Q: The target is a DNA-binding response regulator from Paracoccus: MQLDILMIEDEVNIAEAVRFILTRAGWRVDLHGDGDGAIQIIRTQRPRLLILDLMLPNRSGAEILAELRQDADPELAAMPVLMLTARGQVGDAGGQADAVLSKPFDNDDLRAMVRKMLS

The starting binder is a nanobody: ELQLVESGGGLVQAGGSLTVSCAASGFTISRAIMGWSRQAPGKERELVAGIDFGGDTTYADTVKGRFTISRDNAKNTLYLQMNSLKPEDTAMYYCARARLLVNTGRLTPLYWGQGTQVTVSG

The predicted pose of the binder on its target:
Amino acid sequence: MQLDILMIEDEVNIAEAVRFILTRAGWRVDLHGDGDGAIQIIRTQRPRLLILDLMLPNRSGAEILAELRQDADPELAAMPVLMLTARGQVGDAGGQADAVLSKPFDNDDLRAMVRKMLS
Amino acid sequence: ELQLVESGGGLVQAGGSLTVSCAASGFTISRAIMGWSRQAPGKERELVAGIDFGGDTTYADTVKGRFTISRDNAKNTLYLQMNSLKPEDTAMYYCARARLLVNTGRLTPLYWGQGTQVTVSG
């Protein structure tokens, strides 16, 4: 039973709201609230989609993504990633993410993008 | 290991057609945003076509109506069909994986292969 979505987001209100919306859409969602330990969880759970906040405690989303993209396992290295960024952060802020969505975001835009990335 | 390998380039007379291909390995192209960039001598690389997760396509104004991007998910291969070719289309063509800026809809290339040369004469 493969996890559909792993979300790495330290802001509990955002994480729980997103989990609620995406779970109601029928996806299996798990949360992790810290940059520390994130890469190990990603490797273990192998979600179909990673939603990754750029600003995380202990280890940034950019650092996590850089390590993921260099993973020896090509499925991990090519994992679809939706990066969440702070308002006003554009350009290279998303690194090698497949899509970037700046906060604040519309929950319908998030759901629609996730549906596209999982289709 | 992630790889993008382009093929199908060559010499074509103006007004002619050519299809270039890109074989992807190490990832599934239907779960990525893909595109074609080109670079003419002395010019900056430009994204000319893109295709997103849902199959929605975008084109640069200079090629719209003449070029068609497509993919074959079973073969994990990306294509660019180029019709009504002009000498200005002469360039190295690169298959690229791209990033989507969701708020704007803009695609930006992340990385690309070694390229395939397209030369349009006449």

A: Every structure and binding outcome here is predicted by computation, and none is measured.

Q: Numbering each chain sequentially, would Leu101Asp in the binder's CDR3 make a stronger or a weaker candidate?

A: Stronger, by prediction, so it becomes the incumbent, the best design so far. Both side chains rest against target Val100. Binder Arg99 gains contact with target Gly94 and Ala99, while binder Phe27 leaves target Ala78, so the benefit may come from how the loop settles.

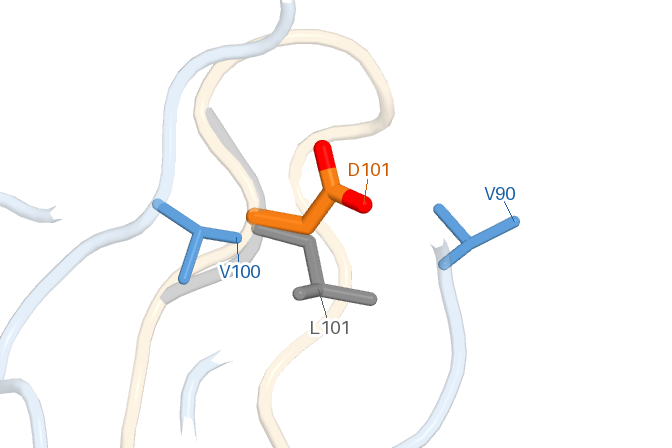
Leu101Asp beside target Val90 and Val100, with the old side chain gray, the new one orange and target residues blue. Here and below, any dashes link polar atoms that lie close in one sampled model; the text counts only contacts that most of the models share.

Q: What happens to binding with Ala98Gln, also in CDR3?

A: It is expected to stay put, and the incumbent stands. Either residue only grazes target Asp98.

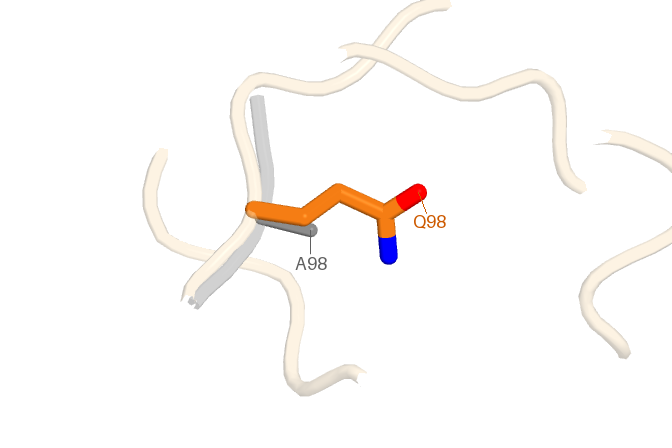
Ala98Gln, with no target residue near enough to draw.

Q: How does a design combining Arg31Ser and Ile33Leu in CDR1 with Arg99Met in CDR3 compare with the incumbent?

A: Its predicted affinity falls short. Ser31 removes a positive charge near target Arg48 but only brushes the surface, and Leu33 loses a faint contact with target Asp98. Met99 still meets target Gly94 and Val100, but gives up Ala97, Asp98, Ala99 and a hydrogen bond to the Gly95 backbone. That loss is a plausible cause, though no mutation is isolated here.

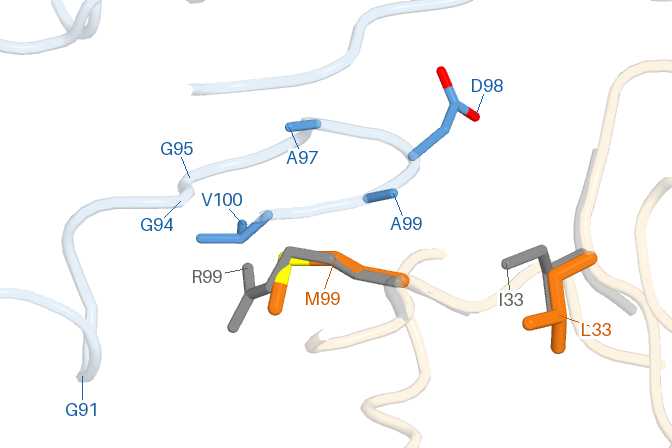
Arg99Met and Ile33Leu, with target Gly94, Gly95 and Ala97 through Val100.

Q: Would Phe53Asp in CDR2 strengthen or weaken the candidate?

A: The prediction is far weaker, with no reliable placement on the target. The phenylalanine lies against target Asp98 and the helix residues Met113, Lys116 and Met117. A small, charged aspartate probably suits neither the greasy methionines nor the acidic Asp98.

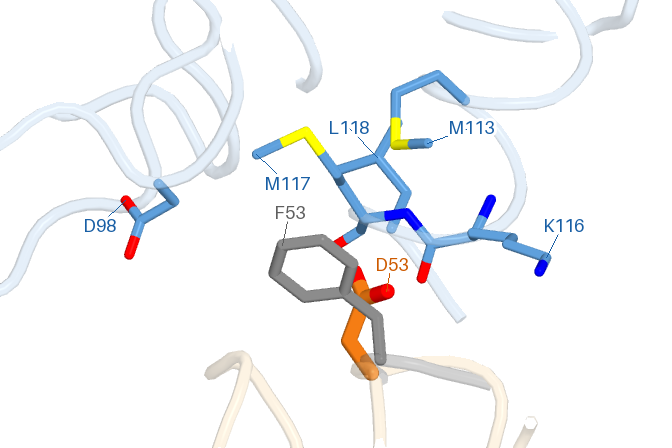
Phe53Asp laid onto the earlier design's pose, with target Asp98, Met113, Lys116 and Met117.

Q: What becomes of binding with Arg97Trp, Arg99Tyr and Asn103Tyr together in CDR3?

A: It is predicted to drop sharply, and no trustworthy complex emerges. In the incumbent, Arg97 forms a salt bridge with target Asp98, Arg99 hydrogen-bonds to the backbone of target Gly95, and Asn103 to target Ser102. Bulky aromatics probably cannot reproduce this polar network, but the blame cannot be divided among them.

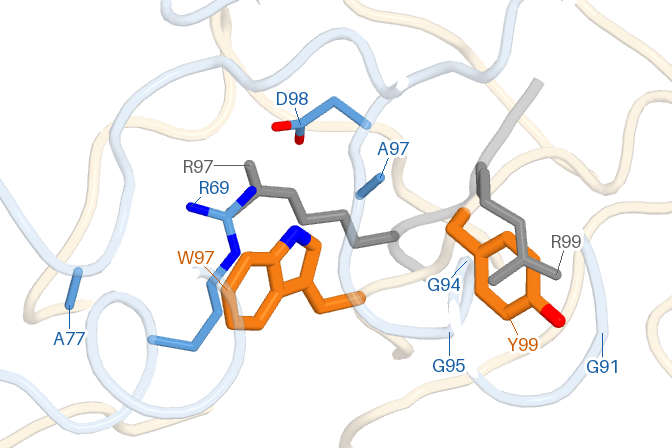
Arg99Tyr and Arg97Trp, with target Arg69, Ala77, Gly95 and Asp98.

Q: How does Arg31Tyr measure up to the incumbent?

A: It trails in modelled affinity. Tyrosine avoids the like-charge pairing with target Arg48, yet scarcely reaches target Pro80. Removing that charge is apparently not enough, and the contacts leave the decline unexplained.

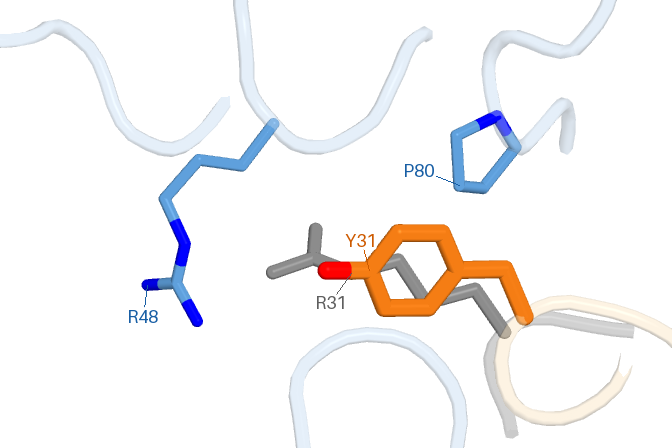
Arg31Tyr near target Arg48 and Pro80.

Q: Is Phe53Trp a stronger or a weaker candidate?

A: Stronger, the predictions say, and it joins Leu101Asp in the incumbent. Tryptophan meets the same target residues, Asp98, Met113, Lys116 and Met117, and its larger ring may cover the methionines more fully. Binder Phe27 also returns to target Ala78.

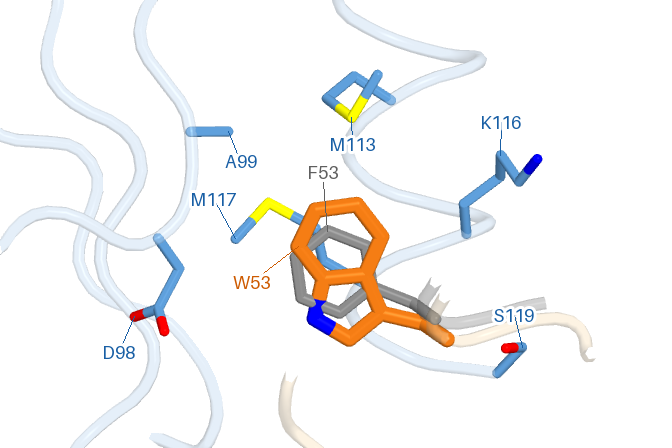
Phe53Trp with target Asp98, Met113, Lys116 and Met117.

Q: What does Leu110Ile in CDR3 do to binding?

A: Predicted binding holds level, so the mutation is not kept. Both isomers lean on target Gln96. Binder Phe27 loses contact with target Ala78, at no evident cost.

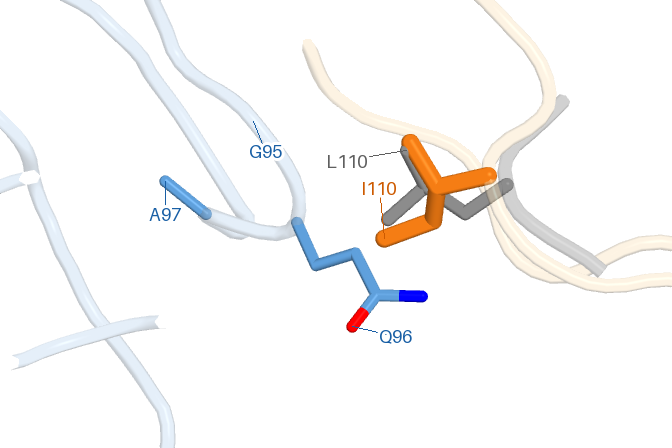
Leu110Ile beside target Gly95, Gln96 and Ala97.

Q: And how does Leu110Phe compare with the incumbent?

A: It matches closely in computed affinity, and leucine stays. The ring also sits against target Gln96, so extra bulk seems to add nothing.

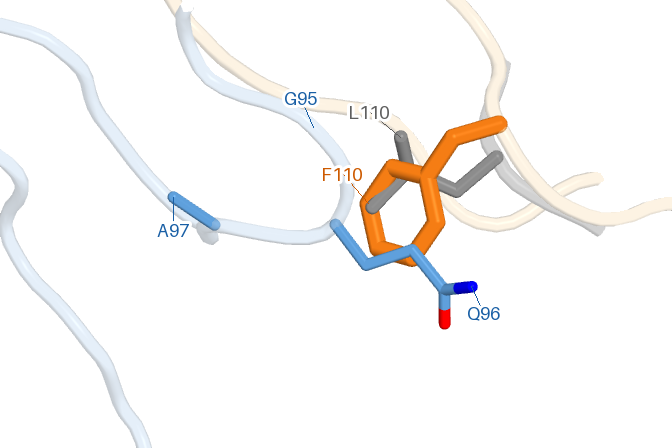
Leu110Phe beside target Gly95, Gln96 and Ala97.

Q: Would Asp52Trp in CDR2 bind more strongly or more weakly?

A: More weakly, as modelled. The aspartate forms a salt bridge with target Lys116, whereas tryptophan finds no lasting partner. Binder Asp56 loses its bridge to that lysine too. A contact gained between binder Leu100 and target Ala99 apparently cannot repay the lost charge pairing.

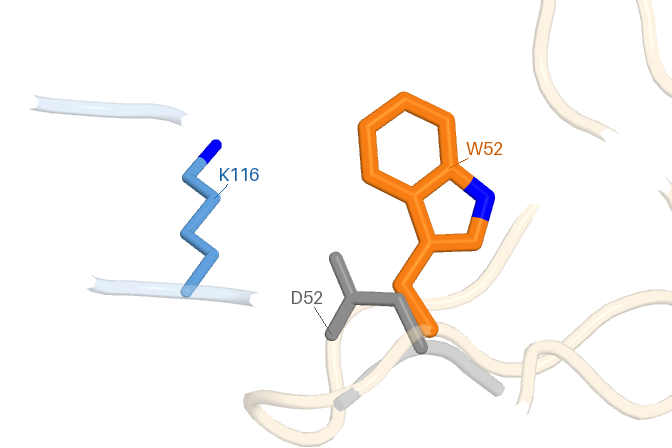
Asp52Trp with target Lys116.

Q: What happens to binding with Leu110Ser?

A: It is expected to go down. Serine still touches target Gln96, and binder Leu100 picks up target Ala99, so the contacts give no clear reason. Since leucine, isoleucine and phenylalanine fare alike, this position may need more nonpolar surface than serine offers.

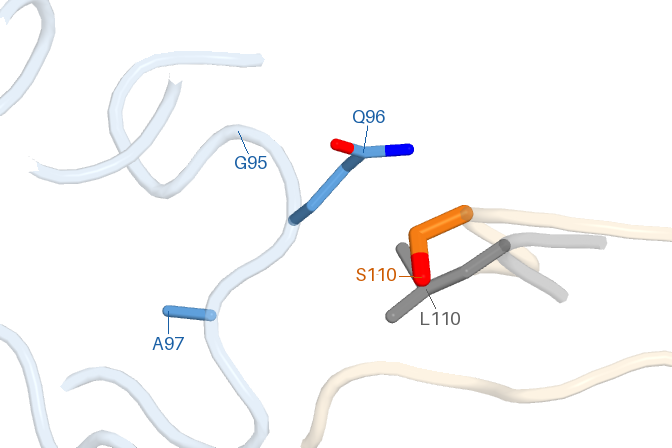
Leu110Ser beside target Gly95, Gln96 and Ala97.

Q: How does the combination of Arg31Leu, Gly54Thr and Leu110Ile fare against the incumbent?

A: It comes out ahead in predicted affinity, and all three mutations carry forward. In the Trp53 design, Arg31 touches target Pro80 and Leu118 and hydrogen-bonds to the backbones of target Arg48 and Met117, but sits near Arg48's positive charge. Leucine trades all this for light contact with target Pro80 and Met117.

In CDR2, Thr54 settles against target Lys116, which glycine hardly reaches. Ile110 adds a backbone hydrogen bond to target Gln96, while binder Asp101 eases away from target Val100. Leu110Ile alone is neutral, suggesting that the gain involves one or both of the other mutations.

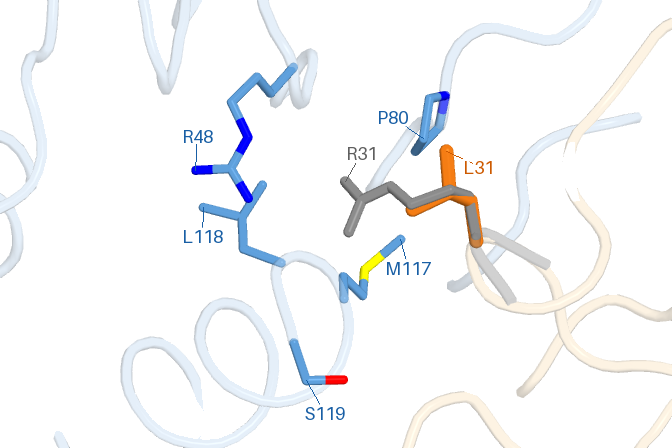
Arg31Leu with target Arg48, Pro80, Met117 and Leu118.

Q: Would Asp101Arg make a stronger or a weaker candidate?

A: Far weaker, by prediction. Aspartate only skims target Val100, and arginine does little more with target Gly91 and Val100. Elsewhere, binder Arg99 loses target Ala99, and binder Ile110 loses its hydrogen bond. With aspartate ahead of both leucine and arginine, a small acidic residue may help shape this arginine-bearing loop, though direct contacts do not explain so large an effect.

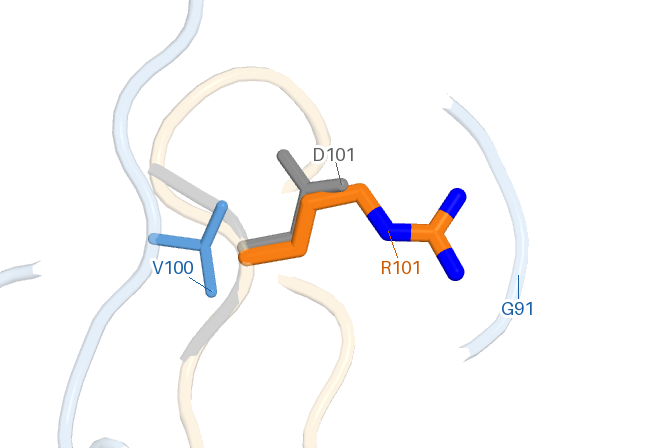
Asp101Arg near target Gly91 and Val100.

Q: What happens to binding with Arg99Met alone?

A: Computed binding declines. Methionine keeps contact with target Gly94, Ala97, Asp98 and Val100, but loses Ala99, the hydrogen bond to Gly95, and a salt bridge that this incumbent makes with target Asp92. The hydrogen bond from binder Ile110 goes too. A long chain seems to do only part of the job without arginine's charged tip.

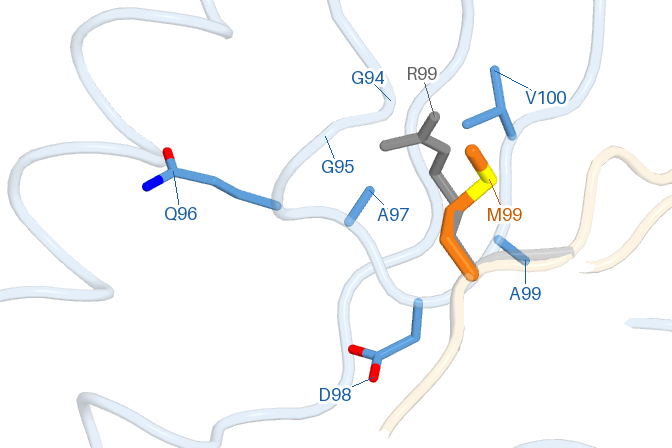
Arg99Met along target Gly94 through Val100.

Q: How does Trp53Glu compare with the incumbent?

A: It falls far short in the predictions, which find no convincing bound arrangement. Tryptophan covers target Asp98, Met113, Lys116 and Met117, and here makes a backbone hydrogen bond to target Ser119. Glutamate echoes aspartate, suggesting that this patch wants a broad nonpolar face despite the nearby lysine.

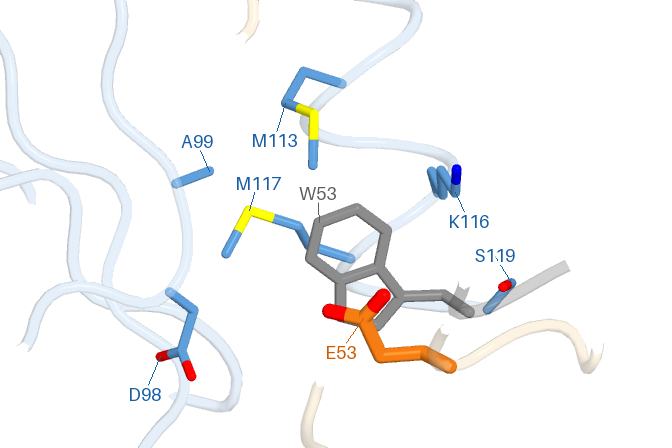
Trp53Glu with target Asp98, Met113, Lys116, Met117 and Ser119.

Q: Is Val102Leu in CDR3 a stronger or a weaker candidate?

A: Much weaker, as modelled. Both residues pair backbone to backbone with target Val100 and touch target Val100, Leu101 and Met113. However, binder Leu100 loses target Met113, and binder Ile110 loses its hydrogen bond to target Gln96. Valine's compact, beta-branched shape may suit pairing with this target strand, while the longer leucine may displace its neighbours.

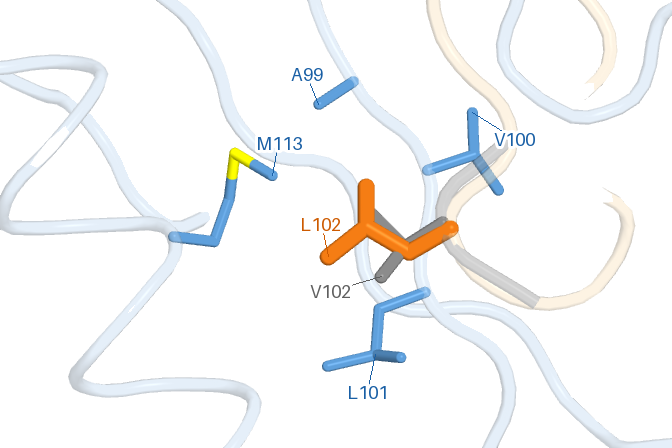
Val102Leu with target Ala99, Val100, Leu101 and Met113.

Q: Which design ranks best overall?

A: The one carrying Arg31Leu, Phe53Trp, Gly54Thr, Leu101Asp and Leu110Ile. Its interface is confidently modelled, and its predicted binding is far better than the starting design's.

Its sequence is: ELQLVESGGGLVQAGGSLTVSCAASGFTISLAIMGWSRQAPGKERELVAGIDWTGDTTYADTVKGRFTISRDNAKNTLYLQMNSLKPEDTAMYYCARARLDVNTGRLTPIYWGQGTQVTVSG

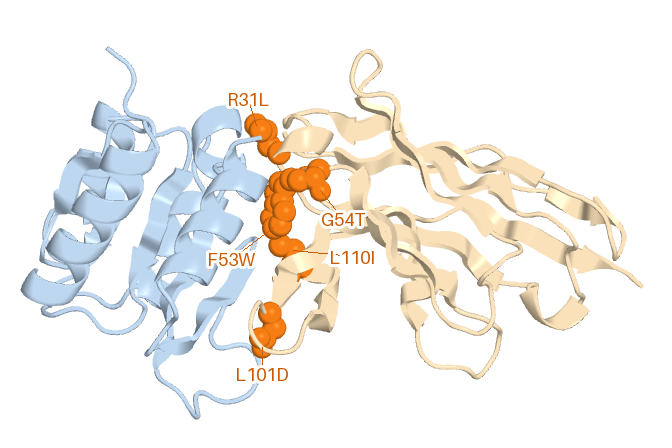
The final complex, with the target pale blue, the binder pale orange and side chains that differ from the start as orange spheres.

Q: What does this target want from a binder?

A: In CDR2, the predictions favor a large aromatic at 53, preferably tryptophan, over target Met113 and Met117, with binder Asp52 pairing with target Lys116.

In CDR3, they favor Leu100 and a compact Val102 pairing with the target backbone at Asp98 and Val100, and Arg99 reaching the target loop at Asp92 and Gly95. Binder position 101 does best with aspartate, and 110 with a sizeable nonpolar residue. Binder Arg97 and Asn103 supply polar links to target Asp98 and Ser102, though their individual worth, like that of binder Leu31 and Thr54, is not isolated.

On the binder, the predictions argue against acids at 53, tryptophan at 52, tyrosine at 31, methionine at 99, arginine at 101, leucine at 102, serine at 110, and aromatics at 97, 99 and 103 together.